# Recognition of a soybean UBX domain-containing protein by a minibinder

The target is a UBX domain-containing protein from Glycine subgenus Soja, possibly a single domain of it: MPKPMPMEEKIEYFMQERSNIHITIHMPGGGCVRRIFVKSDNLQVVYGYLRVLGLGEYASESYRLATESRRRCYSIEDRWSTLDELGLGNGGDLYLEKKK

The starting binder is a helical protein of 76 residues: QEESDEEIRQILRIAMRVVQILNPGGDPERVPRSYLRFVRRLFRRSPRAKAALKRALARGDDAALLEILREWRREQ

In silico complex, binder last:
């Protein structure tokens, strides 16, 4: 039987899987953080990431995540929807904004 | 024996999330081989830590992932 592909080669292959998406999260005061997510993850993973970075104030009902065009906005109420369901299946830029 | 495809995906996802937490302004696709080897060794040596990491990964709990890895590292 042919020998299975080594782990190192499989990692390079899996890194390129289309389920991996890039999201850049822009802070209100400037600067950004970037993370690779899996598009089947819930939006809660984005809020969890902000909390672990010490940015938990933005993981509250006082803030929203807006796309660049602001055609789509998300809040903590959306946390149980997948990134793909929310239209983020190809990744993109999200801007943290205080709700009025 | 050799890790399954799913285990390799899990090892990669864990290593990627740790890199992304520790280097949030850096290149998220750049995963050091040392991180991959560390998680692989944990998977082989600690079924308990492996199960805990898998649960944290499934629920997207980055804080739990990091704490499990730090605790296991301290015990080595």
């Amino acid at each position: 039987m042919p020998k299975p592909m080594p782990m190192e080669e499989k990692i390079e292959y899996f890194m390129q899987e289309r389920s991996n998406i890039h999201i850049t999260i822009h802070m209100p005061g400037g600067g950004c953080v970037r993370r690779i997510f899996v598009k089947s993850d819930n939006l809660q993973v984005v809020y969890g990431y902000l909390r672990v970075l010490g940015l938990g104030e933005y993981a509250s009902e006082s803030y929203r995540l807006a796309t660049e065009s602001r055609r789509r906005c998300y809040s903590i109420e959306d946390r149980w929807s997948t990134l793909d369901e929310l239209g983020l299946g190809n990744g993109g830029d999200l801007y943290l904004e205080k709700k009025k | 024996q050799e890790e399954s495809d799913e285990e390799i995906r899990q090892i990669l996802r864990i290593a990627m999330r740790v890199v992304q937490i520790l280097n949030p302004g850096g290149d998220p696709e750049r995963v050091p081989r040392s991180y991959l080897r560390f998680v692989r060794r944990l998977f082989r040596r600690s079924p308990r830590a492996k199960a805990a990491l898998k649960r944290a990964l499934a629920r997207g709990d980055d804080a739990a992932l990091l704490e499990i890895l730090r605790e296991w590292r301290r015990e080595q």

The target site combines a helical face bearing M7, I11, F14 and M15, strand residues including V33, R35 and I36, and a helical patch around Y49 and V52. The binder lays its first helix across this surface, supported by the following loop and its second and fourth helices.

All structures and outcomes here are computed, and none is measured. Every swap is in the binder. Each variant is compared with the template, the best design so far, which stays in place unless a replacement is stated.

## 1. R9A and E29D

If the binder takes on R9A and E29D, its engagement with the target will likely be impaired. Binder R9 rests on target F14 and forms a salt bridge with target E17, roles alanine cannot fill. Binder E29 hydrogen-bonds to target H22, and aspartate has less reach. No reliable binding pose emerges, so neither swap can be singled out.

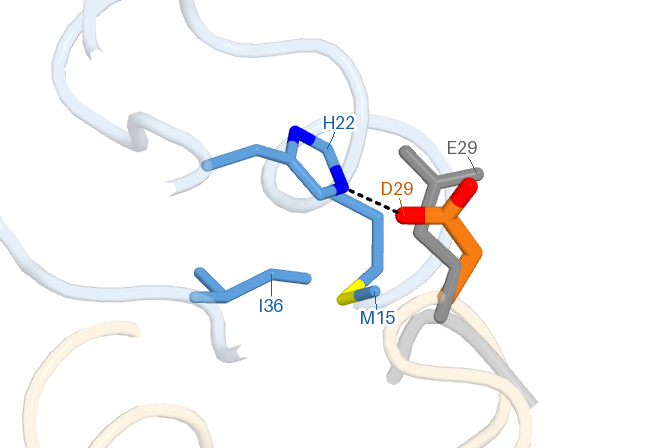
E29D near target M15, H22 and I36, with the old side chain gray, the new one orange and target residues blue. Throughout, dashed lines are the polar contacts of just the one model drawn; the text follows the consensus of the predictions, so the two can differ.

## 2. E29L and D62S

I'd call E29L with D62S a loser for predicted binding. Leucine cannot hydrogen-bond to target H22, and serine lacks the charge that pairs binder D62 with target R35. The complex is too uncertain to show which loss matters.

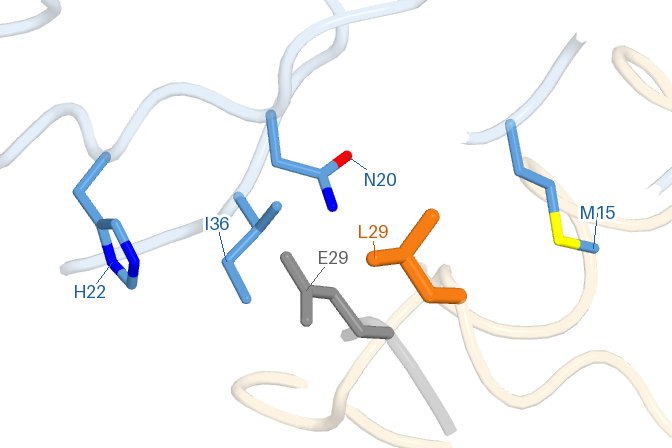
E29L beside target M15, H22 and I36.

## 3. D5E and I8E

Following D5E and I8E, the modelled complex shows impaired binding and no dependable arrangement. Binder D5 pairs with target K10, while I8 nestles among target M7, K10, I11 and F14. Putting a carboxylate in that largely nonpolar niche is a plausible cost.

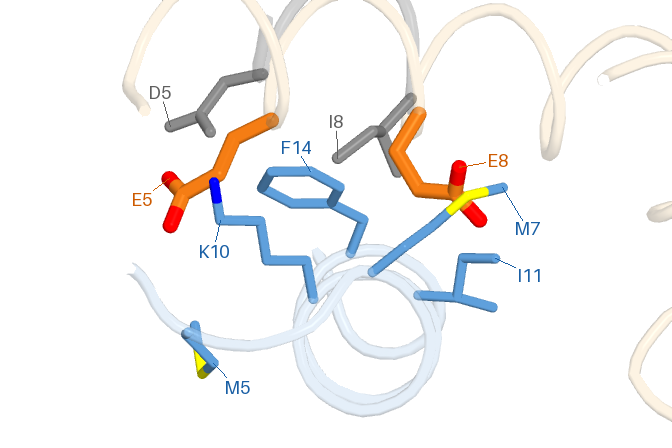
I8E and D5E, overlaid on the template pose, with target M7, K10, I11 and F14.

## 4. R9H and I21F

Calculations indicate that R9H with I21F disfavors complex formation. Histidine, short and mostly neutral, is a poor substitute in the salt bridge to target E17. Phenylalanine may crowd target Y49 and V52, where binder I21 sits, though there is no trustworthy pose to check.

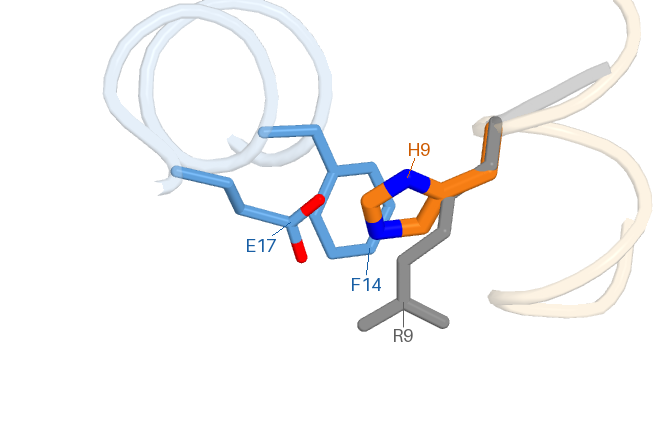
R9H, overlaid on the template pose, with target F14 and E17.

## 5. G25W and D62W

The predicted change in binding for G25W with D62W is a decrease. Binder G25 only grazes target R34, and D62 lies against target R35 and V52. The tryptophans add bulk, restrict a flexible loop position and remove a negative charge; any of these could explain the unresolved complex.

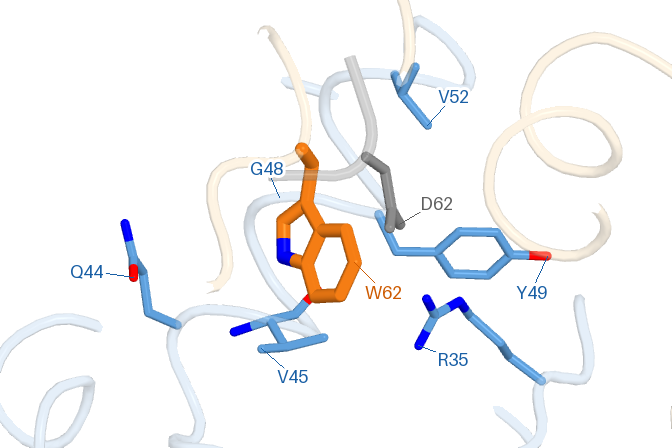
D62W, overlaid on the template pose, with target R35, Y49 and V52.

## 6. R9E and M16F

The R9E and M16F variant is predicted to engage the target less strongly than the template does. Glutamate would confront target E17 with a like charge, and a rigid ring may fit target M15 and I36 less well than pliable methionine. Its placement on the target remains uncertain.

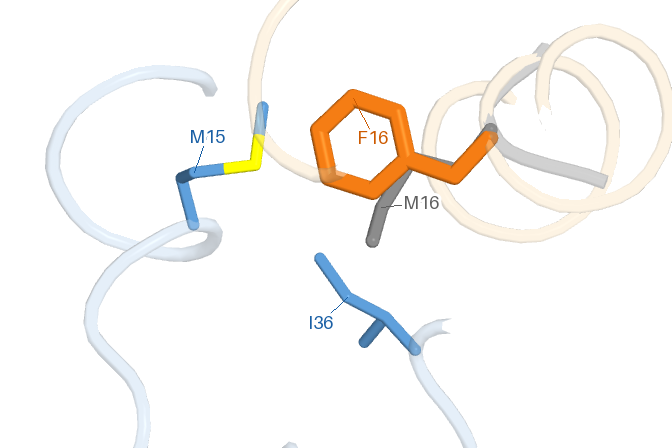
M16F, overlaid on the template pose, with target M15 and I36.

## 7. E29P and A63L

With E29P and A63L, engagement will likely be weakened. Proline constrains the binder's loop and offers target H22 no side-chain hydrogen bond. Leucine enlarges a residue that only brushes target V52, but no firm pose reveals its contacts.

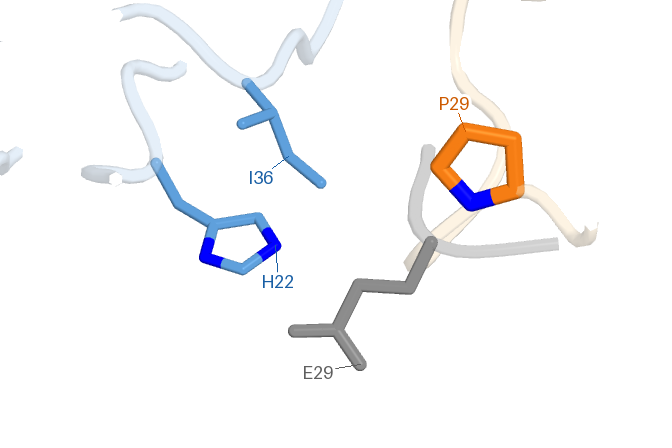
E29P beside target H22 and I36.

## 8. R17F and A63E

I'd call R17F with A63E a winner for predicted binding, by a wide margin. Binder R17 pairs with target D41 but also presses its positive charge close to target R35. Phenylalanine gives up the salt bridge and keeps the packing on R35, presumably without the repulsion. Binder E63 adds a salt bridge to target R51 and settles against V52.

Nearby, binder Q20 loses its contacts with target I36 and packs against Y49. Both swaps suit this arginine-rich region, and their shares of the gain are unknown. This variant becomes the template.

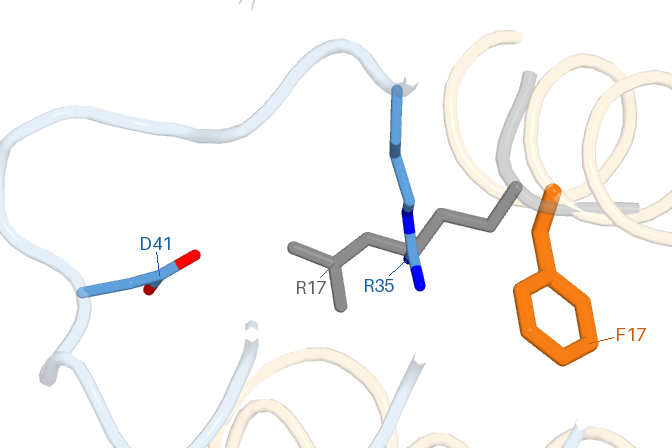
R17F with target R35 and D41.

## 9. L12M and Q20E

Following L12M and Q20E, modelled binding is severely impaired, with no credible pose. Binder L12 fits against target I11, F14 and M15, which may prefer its branched shape. Binder Q20 hydrogen-bonds to target R35 and lies against Y49; glutamate might seem a good partner for arginine, but its charge could be costly if partly buried.

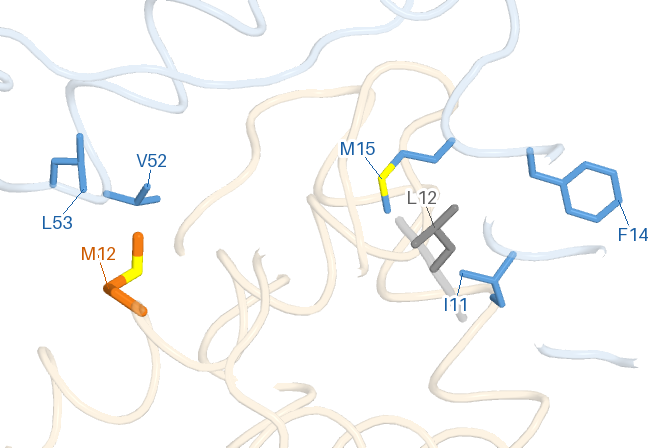
L12M, overlaid on the template pose, with target I11, F14 and M15.

## 10. D5E and L66I

Calculations indicate that D5E with L66I disfavors the complex. Binder E5 still touches target F14 but loses the salt bridge to K10, and isoleucine fails to keep the steady contact of binder L66 with target V52. New loop contacts with target R34 and R35 apparently do not compensate. Even conservative swaps alter reach and shape.

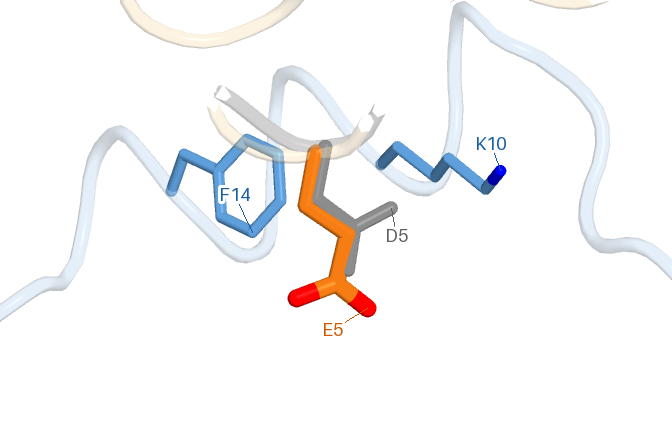
D5E with target K10 and F14.

## 11. R9K and P24S

For R9K with P24S, the predicted change in binding is a large decrease. Lysine keeps the charge facing target E17 but lacks arginine's flat, multidentate tip. Binder P24 packs against target V33 and L53 while its backbone hydrogen-bonds to that of R34. Serine may loosen this arrangement, although the variant cannot be placed with confidence.

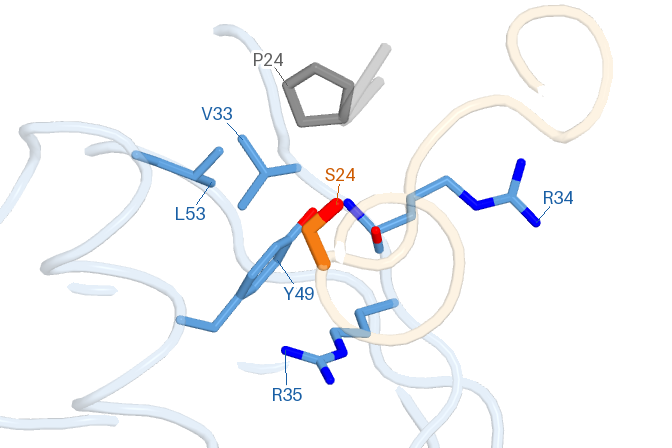
P24S, overlaid on the template pose, with target V33, R34 and L53.

## 12. G26A and R33A

The G26A and R33A variant is expected to engage the target about as strongly as the template, which is retained. Binder position 26 merely skims target R34 before and after. Alanine at 33 drops a salt bridge to target E8, while binder G25 and P28 gain contacts with target R34 and R35. That bridge seems dispensable, or its loss is offset.

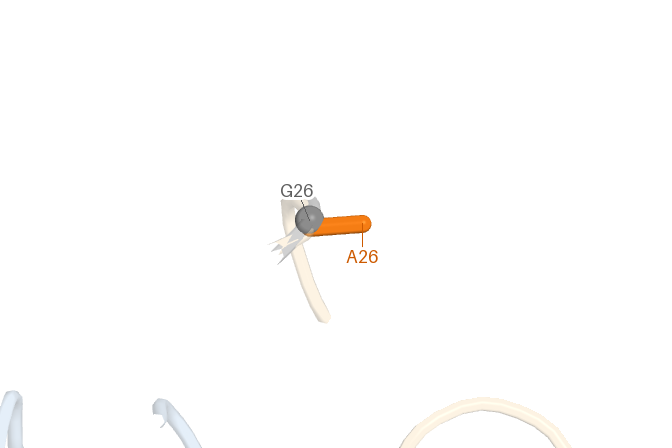
G26A, with no target residue near enough to be drawn.

## 13. F17D and Q20L

If the binder takes on F17D and Q20L, engagement will likely be greatly impaired. Aspartate complements the charge of target R35 but gives up the ring's broad packing surface, and leucine cannot make the side-chain hydrogen bond of binder Q20 to that arginine. No convincing complex results, suggesting that opposite charge alone is insufficient.

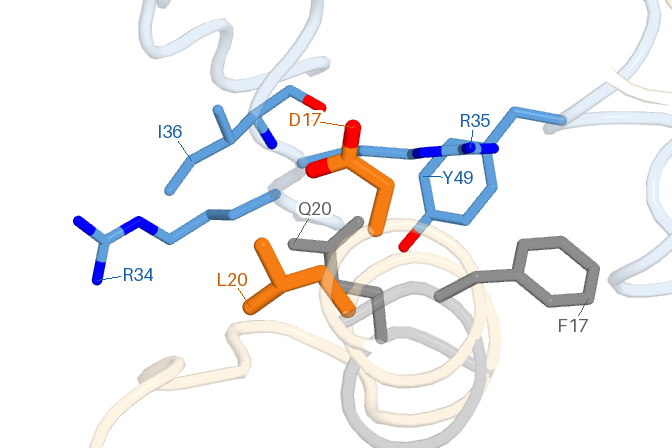
Q20L and F17D, overlaid on the template pose, with target R35, I36 and Y49.

## 14. P24W and R33M

I'd call P24W with R33M a heavy loser for predicted binding, and its pose is undetermined. Methionine cannot form the salt bridge to target E8, but the alanine variant manages without it. Suspicion therefore leans toward tryptophan, which replaces the compact proline seated on target V33 and L53.

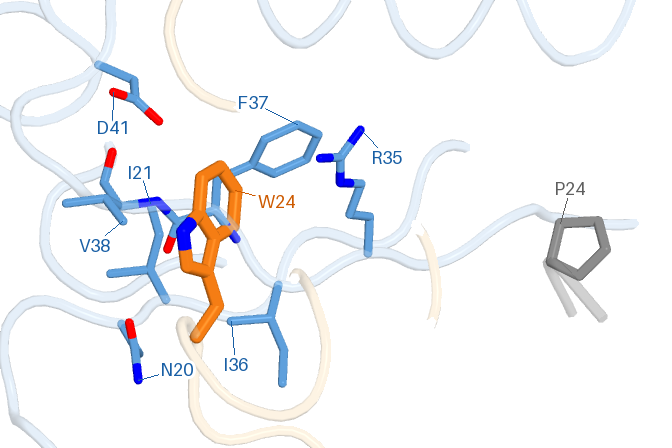
P24W, overlaid on the template pose, with target R35, I36 and F37.

## 15. D5E and R33P

Following D5E and R33P, the complex shows weaker computed binding. Binder E5 again keeps target F14 and misses K10, suggesting that aspartate's length suits this pairing. Proline loses the bridge to target E8 and may also disturb the binder's second helix.

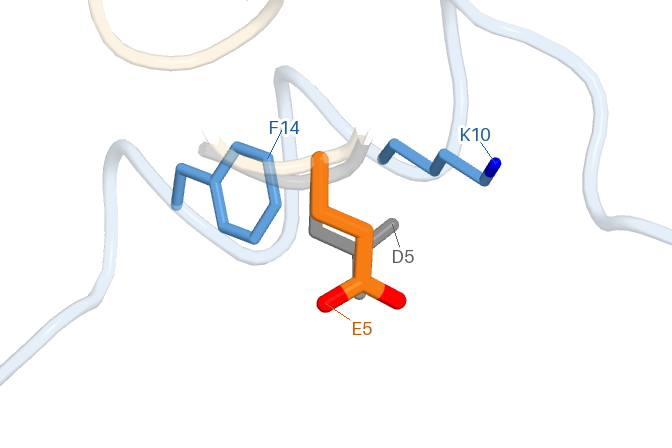
D5E beside target K10 and F14.

## 16. I8V and E29S

Calculations indicate that I8V with E29S favors complex formation, and this variant becomes the template. Valine keeps the packing on target M7, K10, I11 and F14 with less bulk. Serine gives up the hydrogen bond to target H22 and touches the surface only lightly, while binder P28 gains contact with target R35.

The H22 bond thus appears nonessential, so its loss alone is a weak explanation for the earlier position 29 variants. The contacts do not clearly account for the gain.

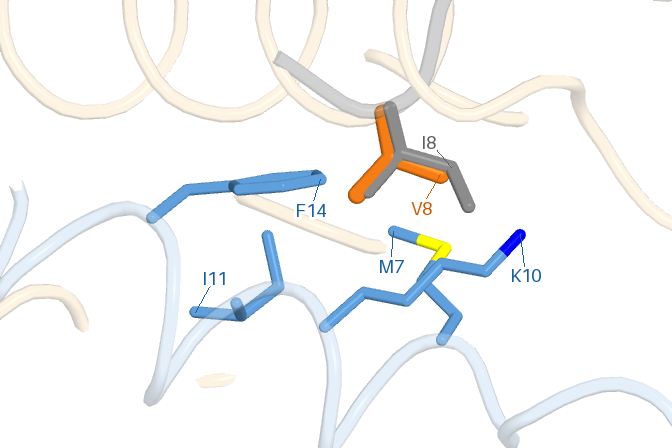
I8V among target M7, K10, I11 and F14.

## 17. V8I and R9M

The predicted change in binding for V8I with R9M is a steep decrease. Methionine stays on target F14 but loses the salt bridge to E17. The restored isoleucine contacts target M7 and K10 without reaching I11 or F14, and binder D5 also leaves F14. Since isoleucine packs fully in earlier templates, losing R9 may be what unsettles this end of the helix.

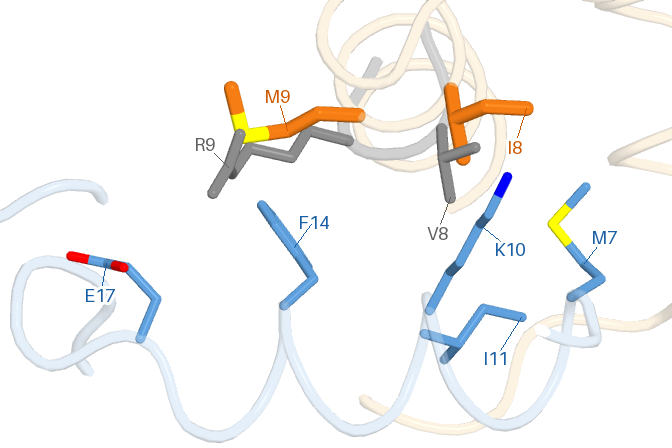
V8I and R9M with target M7, K10, I11, F14 and E17.

## 18. R13K and R33K

The R13K and R33K variant is modelled as engaging the target less strongly than the template. Binder R13 now forms a salt bridge with target D41, whereas lysine only brushes V38. Binder K33 likewise fails to hold target E8. Keeping the charge preserves neither pairing, perhaps because arginine reaches farther.

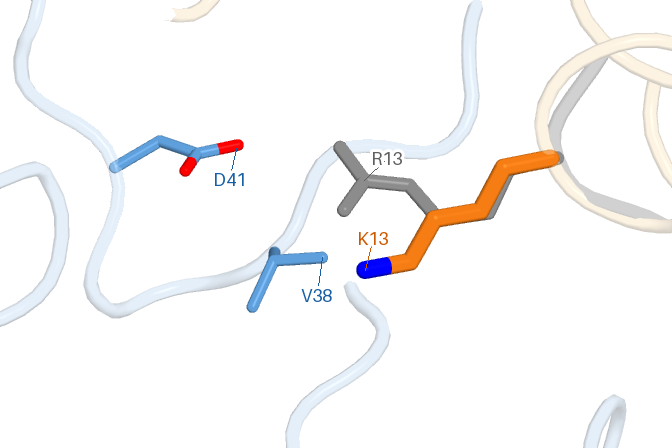
R13K with target V38 and D41.

## What the target wants from a binder

The best design carries I8V, R17F, E29S and A63E, with a confident modelled interface and far better predicted binding than the start: QEESDEEVRQILRIAMFVVQILNPGGDPSRVPRSYLRFVRRLFRRSPRAKAALKRALARGDDEALLEILREWRREQ

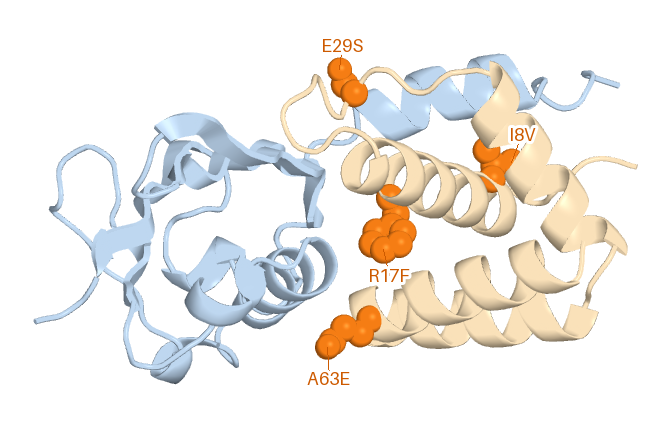
The final complex, with the target pale blue, the binder pale orange and side chains that differ from the start as orange spheres.

Because swaps come in pairs, individual preferences are inferences. The predictions favor a nonpolar core, with binder V8, L12 and M16 covering the surface from target M7 to M15, and binder I21 and L66 on target V52. Around it they favor charges of the right reach: binder D5 for target K10, R9 for E17, R13 for D41, D62 for R35 and E63 for R51. Against target R35 they favor neutral, aromatic F17, with Q20 kept alongside. In the binder's loop they favor P24 on target V33 and L53, and accept a small serine at 29.

The predictions argue against a positive charge crowding target R35, carboxylates at binder positions 8 and 20, and tryptophan at 24, 25 or 62. Every variant that replaces binder R9 fares worse, and seemingly mild exchanges, such as aspartate to glutamate or arginine to lysine, can cost a modelled salt bridge.